# Fitting a nanobody to a mycobacterial DUF4189 protein

The starting design is a 121-residue nanobody that sits across several strands and loops of its target, a DUF4189 domain-containing protein from Mycobacterium. All structures and binding outcomes here are computed, not measured.

The target, possibly one domain of the full protein: MPLHSAEAHTHKPVAHADQGSIAVVRPVPPSTRYGAIAVADNGAIGKAWRHRSRTDADQAALRQCGSPGCKVVSRFIGCGAVAHDGSVYHGGIGSTRPAAEQNAMTRLGGGWIVTWACN

The starting nanobody: QVQLVESGGGLVQAGGSLRLSCAASGYTSSIKAMGWFRQAPGKEREGVAAMIMRNDIALYADSVKGRFTISRDKGKNTVYLQMDSLKPEDTATYYCAAKLSRGEGTAGFHWGQGTQVTVSS

The two are predicted to dock like this:
């Protein structure tokens, strides 16, 4: 019995017909893991990965960051990254570290990569 | 308008140290950050360390954290990169860069000419 790939989604659904029309039957995704990166202007950084919920990842990143001005700037399922352009932090995400770093750098002027994490 | 002059590169054995300097001149009040990128042959240029000028916060790539230290002279637009515990993987041309105020069109970086750092096994 051939196995149909119904998981792409965990990133992308595969459409299948049902009841006389094409309908998308979403497979149950694998247990999704969540990550987050938080930063503050004073240079504090917190990172979390492999959490079972977005809320848990955010809170863990904020706790590790540990400063009053900490804010989550990257929320990721694959990888996250943070860059600084001389004025502000920029968050990025992607399926790989290079993609997340490129995403964080995709804005006018470029910057320096500060940190990254992957699930 | 802004000019950057690097110095301090050279050849050193693994485990050794070097100190790079970068002096900025010209219209330096527009500089938001100064720091370092590096590029090894066949690789893309990558950020190494930066000093944010408004609050003197230092930023580091994960690969150099704990080994490299960026600093600046008080009241001057000169930054230093102290590189300790050097590894062969740190071999690259090191470029000083200054990020200028938004409005400089593309990129917003001014670049030095680069200084070679070679770490032998």
């Amino acid at each position: 019995m051939p196995l149909h790939s119904a998981e792409a989604h965990t990133h992308k659904p595969v459409a299948h017909a049902d009841q006389g029309s094409i309908a998308v039957v979403r497979p149950v995704p694998p247990s999704t893991r969540y990550g987050a990166i938080a930063v503050a202007d004073n240079g504090a950084i917190g990172k979390a990965w492999r959490h079972r919920s977005r809320t848990d990842a955010d809170q863990a990143a904020l706790r590790q960051c540990g400063s009053p001005g900490c804010k989550v700037v990257s929320r990721f399922i694959g990888c996250g990254a943070v860059a600084h352009d001389g004025s502000v932090y920029h968050g990025g995400i992607g399926s790989t570290r290079p993609a997340a770093e490129q995403n964080a750098m995709t804005r006018l002027g470029g910057g320096w990569i500060v940190t990254w994490a992957c699930n | 308008q802004v000019q950057l002059v690097e110095s301090g590169g050279g050849l050193v054995q693994a485990g050794g140290s070097l100190r790079l300097s970068c002096a900025a001149s010209g219209y330096t009040s527009s500089i938001k950050a100064m720091g370092w990128f590096r590029q090894a042959p066949g690789k893309e240029r990558e950020g190494v360390a930066a000093m944010i000028m408004r609050n003197d916060i230092a930023l580091y790539a994960d690969s150099v954290k704990g080994r490299f230290t960026i600093s600046r002279d008080k009241g001057k637009n000169t930054v230093y990169l102290q590189m300790d515990s050097l590894k062969p993987e740190d071999t690259a041309t090191y470029y000083c860069a200054a990020k200028l105020s938004r409005g400089e069109g593309t990129a917003g970086f001014h670049w030095g000419q680069g200084t070679q750092v070679t770490v032998s096994s």

Numbering runs sequentially along each chain and follows no antibody scheme. The binder's Ala33, Phe37, Ala50 and Phe109 gather around the target's Trp112, which also hydrogen bonds to the backbone of binder Trp36 and Ala49.

Each of the binder's three variable loops, the CDRs, takes part. In CDR1, Lys32 rests on target Gly86. In CDR2, Ile52 meets target His84 and Gly86, Ile57 meets target Asn42, and Leu59 lies against target His84, Tyr89 and Val114. In CDR3, Lys99 hydrogen bonds to the backbone of target Asp85 and Gly110. From the binder's framework, Asp62 forms a salt bridge with target Lys47.

Each variant is made from the running best, initially this design, and compared with it.

## CDR1 and CDR3 around the target's Trp112

The first variant combines Met34His and Gly35Ser in CDR1, where both original residues only graze target Trp112. The prediction is that the pair leaves the nanobody binding far less tightly. No reliable pose emerges, so contacts cannot explain the loss, and the starting design stays.

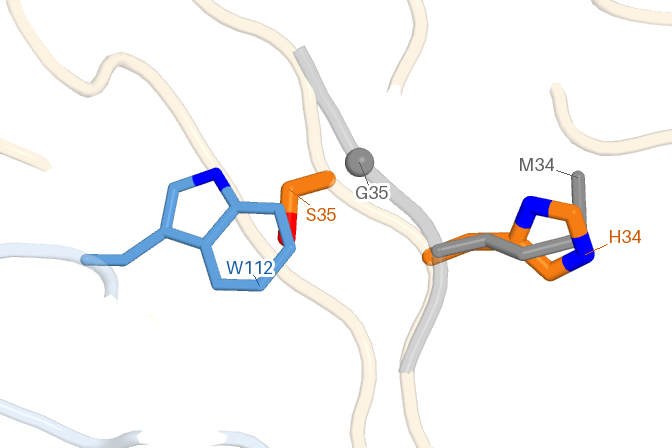
Met34His and Gly35Ser laid onto the earlier pose near target Trp112, with old side chains gray, new ones orange and target residues blue. These views use one predicted model apiece and draw its polar contacts as dashes; the text goes by what most predictions agree on, which may be fewer bonds.

Lys32Leu replaces the binder lysine that rests on target Gly86. The computed verdict: likely on par with the running best. Leucine just brushes target Gly86 and Ser87, which suggests that the lysine's charge contributes little here. The replacement is not kept.

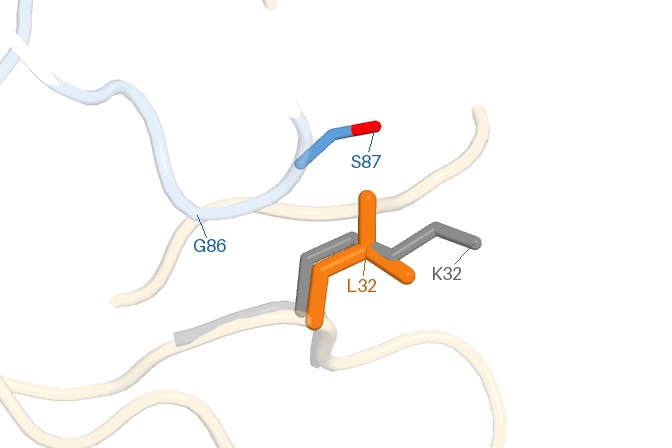
Lys32Leu beside target Gly86 and Ser87.

In CDR3, Thr106Gly comes with Phe109Leu. The threonine has no lasting contact with the target, while the phenylalanine covers target Gly110, Gly111 and Trp112. In the model, the pair makes the binder stickier, and it becomes the running best.

Leucine still lies against target Gly110 and Trp112. Binder Ala97 now reaches that tryptophan too, and binder Lys99 gains a salt bridge with target Asp85. Smaller side chains may let CDR3 settle closer, though neither replacement is tested alone.

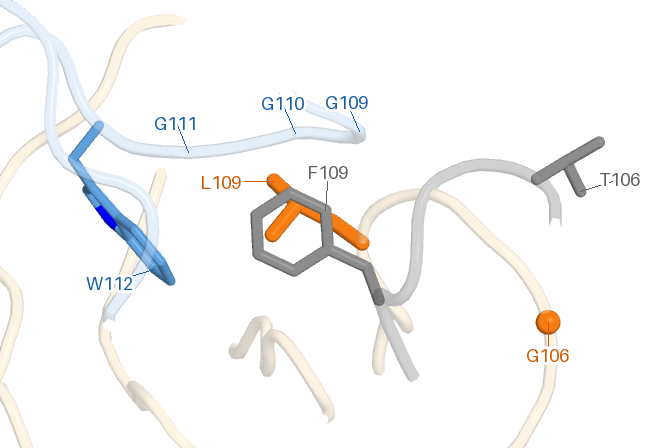
Thr106Gly and Phe109Leu, with target Gly109, Gly110, Gly111 and Trp112.

Lys32Leu returns alongside Met34Asn, changing the binder residues that lean on target Gly86 and skim target Trp112, respectively. For this variant, the interface is predicted to bind better, and both replacements carry forward.

The leucine sits against target Gly86 and Ser87, while the asparagine remains at the fringe of the tryptophan. Binder Asp62 gains a salt bridge to target Arg97 and a hydrogen bond to target Trp116, although other contacts lapse, including binder Ile57 on target Asn42. Since Lys32Leu alone made little difference earlier, the gain may depend on the asparagine, the pairing or the altered CDR3.

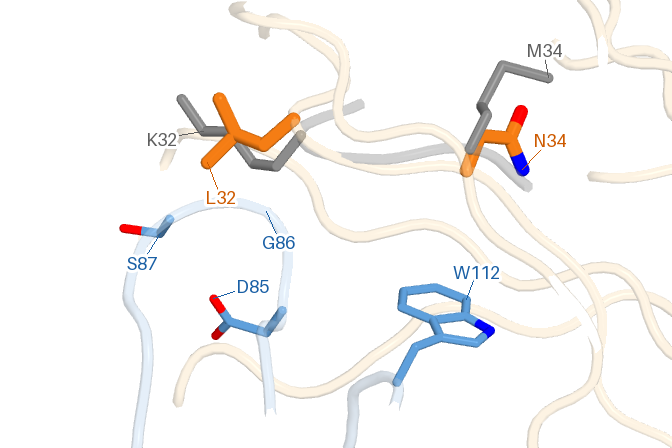
Lys32Leu and Met34Asn, with target Asp85, Gly86, Ser87 and Trp112.

Leu32Tyr and Ala33Ser replace that new leucine on target Gly86 and Ser87 and the alanine against target Trp112. Together they are expected to weaken binding greatly, and they are dropped. The variant cannot be placed with confidence. A bulky ring may crowd the target loop, or a hydroxyl may suit the tryptophan's face poorly, but both ideas are conjecture.

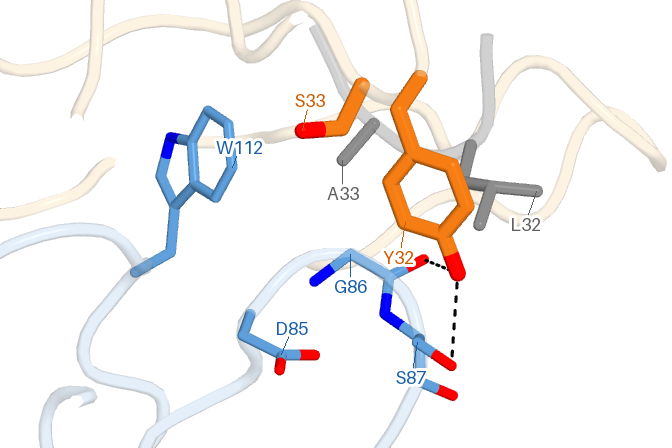
Leu32Tyr and Ala33Ser, with target Asp85, Gly86, Ser87 and Trp112.

## CDR2 and the target loops at Asp41 and Asp85

Ile57Val trims one carbon from a CDR2 residue that by now only skims target Asn42 and Gly43. By the prediction, it leaves the nanobody binding more tightly, and this variant becomes the running best.

Valine settles onto target Asn42, and its neighbors engage target Asp41: binder Arg54 through a salt bridge and binder Asn55 through a hydrogen bond. Binder Asp62 gives up its recent links to target Arg97 and Trp116. The shorter side chain plausibly lets CDR2 approach the acidic residue.

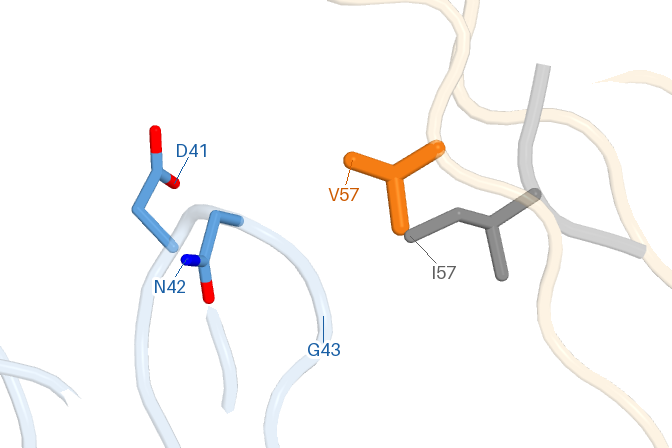
Ile57Val beside target Asp41, Asn42 and Gly43.

The next variant pairs Val57Ile with Lys99Gln. The valine rests on target Asn42, while the lysine hydrogen bonds to the backbone of target Asp85 and touches target Gly109. The computed result: likely a far poorer binder than the running best, which stays. There is no dependable pose to inspect. Undoing the valine and removing a positive charge near an aspartate could both contribute.

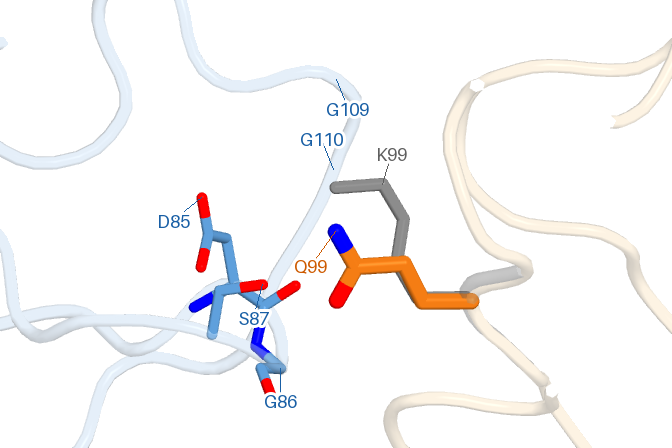
Lys99Gln laid onto the earlier pose, with target Asp85, Gly86, Ser87, Gly109 and Gly110.

Ile52Thr and Arg54His change the CDR2 residue lying on target His84 and Gly86 and the one paired with target Asp41. In the model, they make the binder much less sticky, and neither is kept. Threonine hardly reaches the isoleucine's partners, histidine finds no stable contact, and binder Asn55 loses its hydrogen bond to target Asp41. CDR2 seems to lose nonpolar and polar support at once.

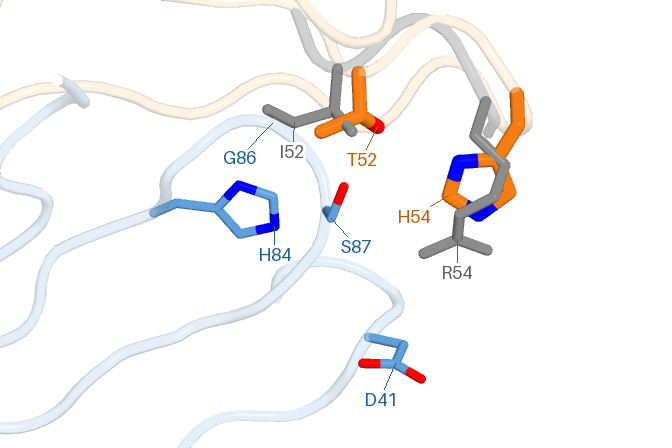
Ile52Thr and Arg54His, with target Asp41, His84, Gly86 and Ser87.

## The tryptophan pocket and its flanking loops

Gly35Trp puts the largest side chain on a binder position that has none and only grazes target Trp112. For this variant, the interface is predicted to bind far worse, so glycine stays.

The new ring touches target Asp85, Gly86, Gly111 and Trp112. However, target Trp112 loses its packing against binder Ala33 and its hydrogen bond to the backbone of binder Trp36, and binder Leu32 leaves target Gly86. The added bulk appears to push the target's tryptophan out of its seat, a cost the new contacts do not repay.

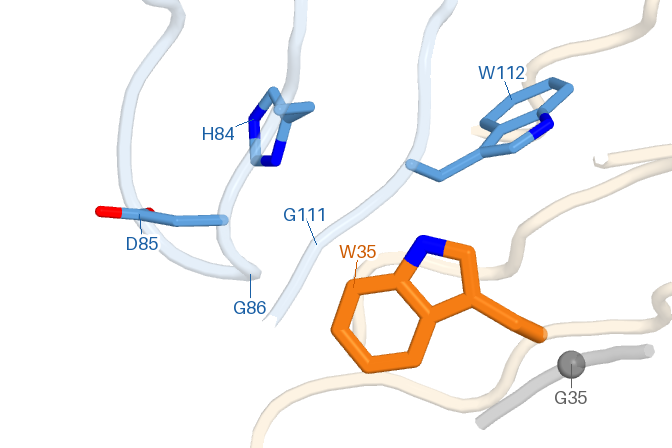
Gly35Trp among target His84, Asp85, Gly86, Gly111 and Trp112.

Arg54Pro and Lys99Arg replace the binder's salt bridge partner for target Asp41 and the lysine that touches target Asp85 and Gly109. They are expected to leave binding about as it is, and are not adopted. Proline makes no lasting contact, and binder Asn55 loses its hydrogen bond to target Asp41. The new arginine, though, lies along target Asp85, Gly86 and Ser87 and forms a salt bridge with that aspartate. A gain at one loop may offset a loss at the other.

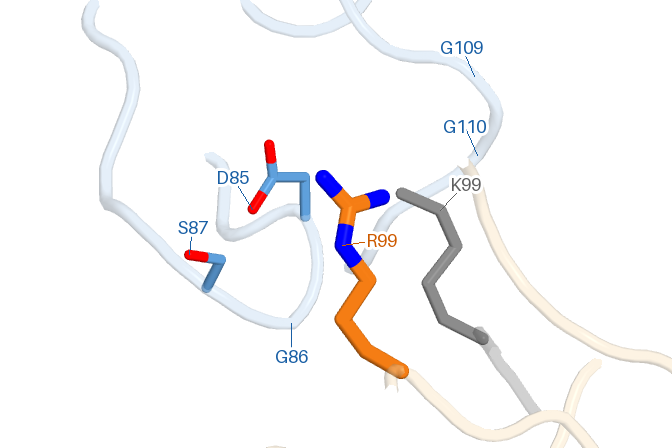
Lys99Arg with target Asp85, Gly86, Ser87, Gly109 and Gly110.

Val57Ile now comes with Gly108Tyr. The valine sits on target Asn42, and the CDR3 glycine shares a backbone-to-backbone hydrogen bond with target Gly109. The pair is predicted to leave the nanobody binding far less tightly, and is set aside. No trustworthy pose results. Isoleucine has already fared worse than valine here, and tyrosine may also disturb the close approach of the two backbones.

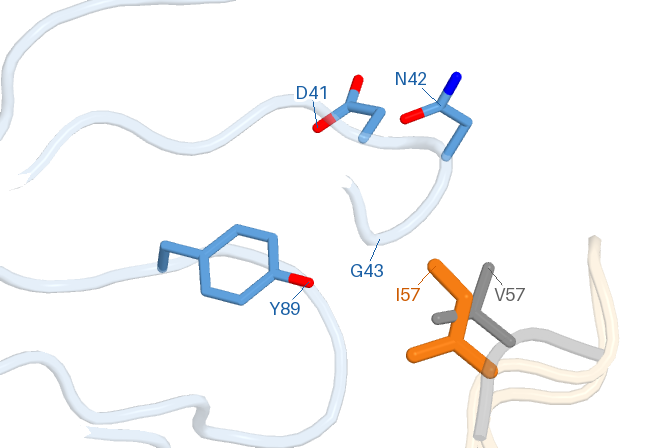
Val57Ile with target Asp41, Asn42, Gly43 and Tyr89.

Ala33Thr and Gly108Phe enlarge the binder alanine on target Trp112 and the same glycine bonded to target Gly109. The modelled outcome: likely a much poorer binder, so the running best holds. Again the pose is too uncertain to read. Either position may lack room for a larger residue, but this variant cannot tell them apart.

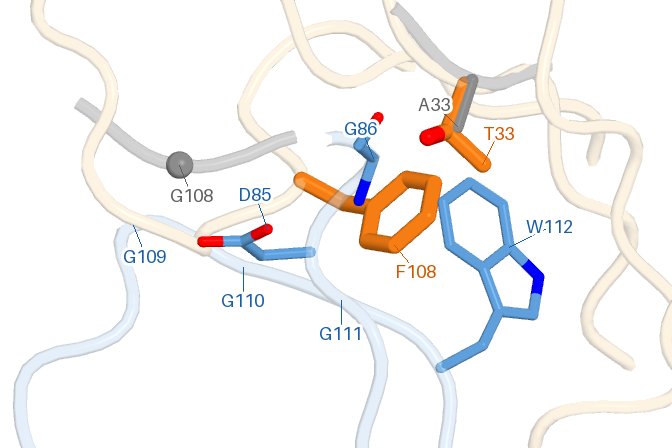
Ala33Thr and Gly108Phe laid onto the earlier pose, with target Asp85, Gly86 and Gly109 through Trp112.

Asn34Lys and Gly35Phe alter two CDR1 residues in faint contact with target Trp112. In the model, they render the binder far less sticky, and both are discarded. Lysine finds no steady partner. Phenylalanine meets the tryptophan, which loses its contacts with binder Ala33 and the backbone of binder Trp36. The resemblance to Gly35Trp suggests crowding, although the lysine may share the blame.

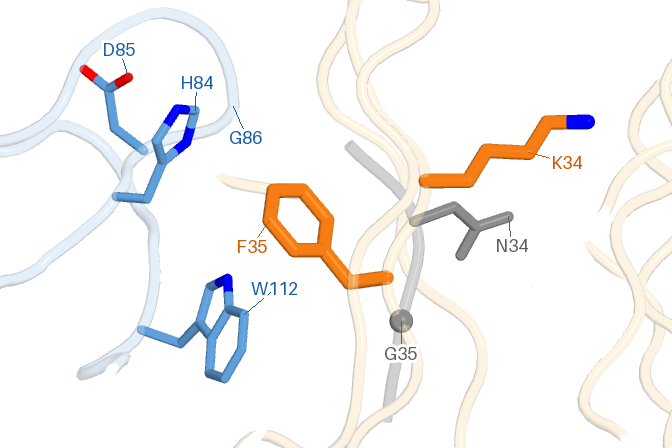
Asn34Lys and Gly35Phe, with target His84, Asp85, Gly86 and Trp112.

## The His84 patch and the edges of the interface

In CDR2, Ile52Val shortens the residue on target His84 and Gly86, while Ala58Gly removes a methyl group with no regular target contact. For this variant, the interface is predicted to bind better, and it becomes the running best.

Valine keeps the contact with target His84, and binder Lys99 trades its hydrogen bond to the backbone of target Asp85 for a salt bridge with that residue. A slimmer, more flexible CDR2 may seat more comfortably, but the contacts do not reveal which replacement matters.

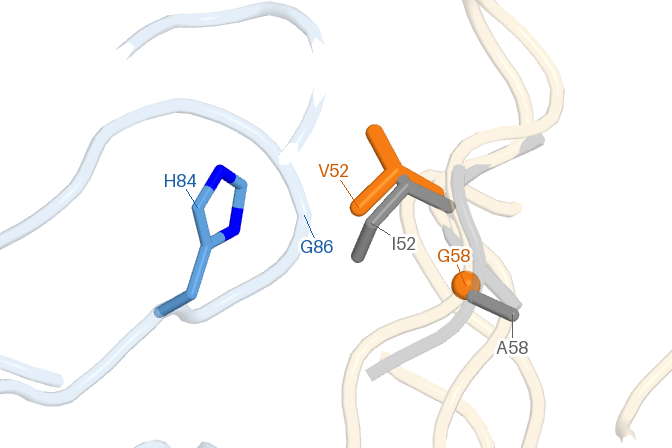
Ile52Val and Ala58Gly, with target His84 and Gly86.

Arg54Thr and Gly108Tyr replace the binder arginine paired with target Asp41 and the glycine bonded to target Gly109. They are expected to weaken binding sharply, and are not carried forward. Threonine makes no sustained contact, and tyrosine only brushes target Gly109. The likely cost is losing a salt bridge and a backbone hydrogen bond with nothing in return.

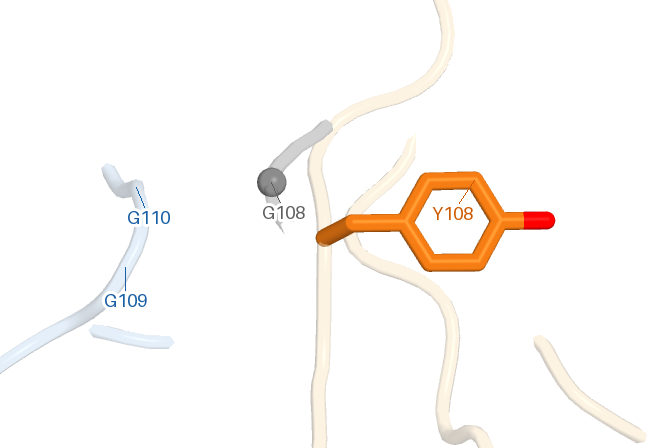
Gly108Tyr beside target Gly109 and Gly110.

Asn34Met and Val52Ile restore two of the binder's starting residues, where asparagine skims target Trp112 and valine rests on target His84. The prediction has the nanobody binding about as tightly, and the running best is unchanged.

Methionine also just skims the tryptophan. Isoleucine regains target Gly86, while binder Lys99 loses its salt bridge to target Asp85. This hints that Ala58Gly mattered in the earlier gain, though the two reversions could also cancel each other.

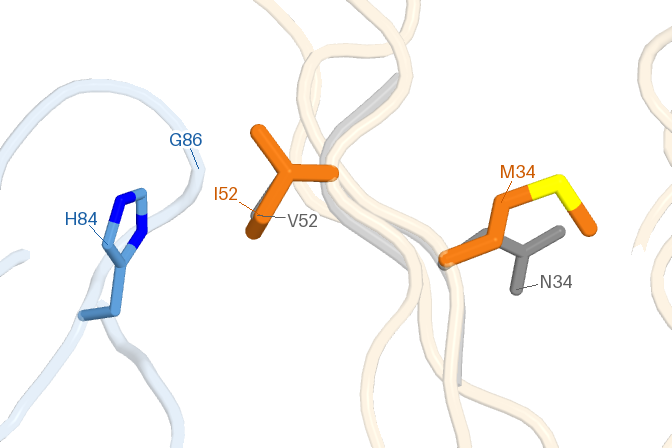
Asn34Met and Val52Ile, with target His84 and Gly86.

Gly35Met and Asn55Tyr change the binder glycine near target Trp112 and the asparagine that hydrogen bonds to both the backbone and side chain of target Asp41. The computed verdict: likely a far poorer binder, and the pair is rejected. With no reliable pose, crowding at binder position 35 and lost hydrogen bonding at 55 remain only possibilities.

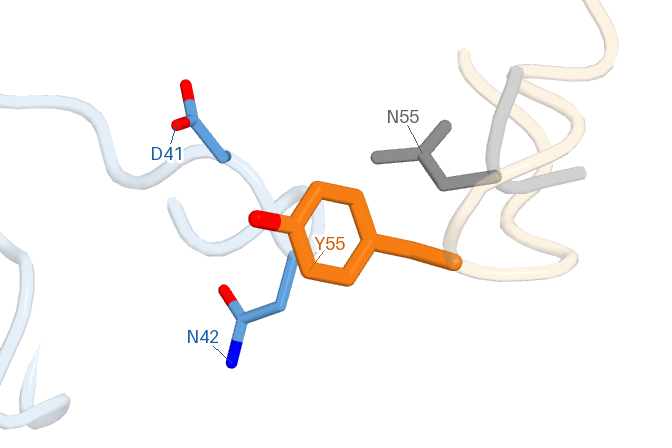
Asn55Tyr with target Asp41 and Asn42.

Asn55Tyr by itself replaces that same partner of target Asp41. In the model, it makes the binder much less sticky, so asparagine stays. Tyrosine touches the aspartate and still hydrogen bonds to it, but the bond to its backbone disappears, as does the salt bridge from binder Arg54. The ring seems too large to share this site with the arginine.

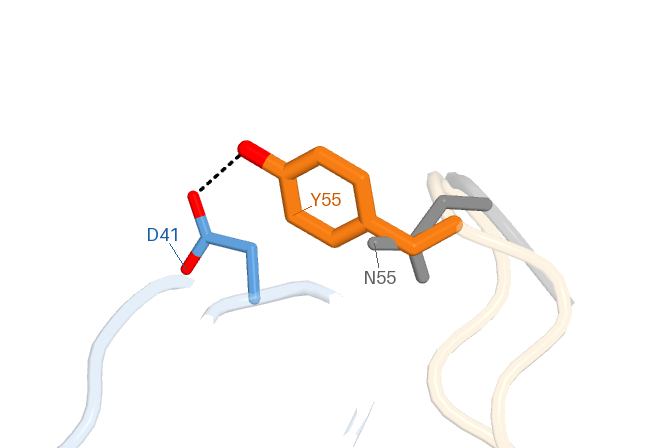
Asn55Tyr beside target Asp41.

## What this target wants from a binder

The best design overall carries Lys32Leu, Met34Asn, Ile52Val, Ile57Val, Ala58Gly, Thr106Gly and Phe109Leu. It is predicted to bind far better than the start, with a confidently modelled interface.

Its sequence: QVQLVESGGGLVQAGGSLRLSCAASGYTSSILANGWFRQAPGKEREGVAAMVMRNDVGLYADSVKGRFTISRDKGKNTVYLQMDSLKPEDTATYYCAAKLSRGEGGAGLHWGQGTQVTVSS

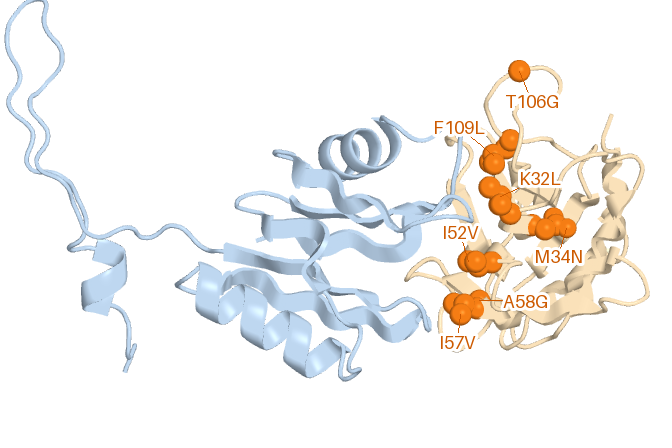
The final complex, with the target pale blue, the binder pale orange and side chains that differ from the start as orange spheres.

The predictions favor a binder that leaves room for the target's Trp112. Binder Ala33, Phe37, Ala50, Ala97 and Leu109 give it a nonpolar lining, the backbone at binder Trp36 and Ala49 supplies hydrogen bonding, and binder Gly35 appears to keep the space open.

Around that center, they favor aliphatic side chains on the binder: Leu32 on target Gly86, valine or isoleucine at 52 on target His84, Val57 on target Asn42, and Leu59 across target His84, Tyr89 and Val114. The target's charged residues are best met by complementary partners, with binder Arg54 and Asn55 at target Asp41, binder Asp62 at target Lys47, and lysine or perhaps arginine at binder position 99 facing target Asp85. Binder Gly108 lies backbone to backbone with target Gly109.

The predictions argue most directly against bulk at binder positions 35 and 55. Larger residues at 33, aromatic rings at 108 and an uncharged residue at 99 also look risky, though each appears only alongside another replacement. Every predicted gain comes from side chains of similar or smaller size, so the favored approach is to trim for a closer fit while keeping the polar partners in reach.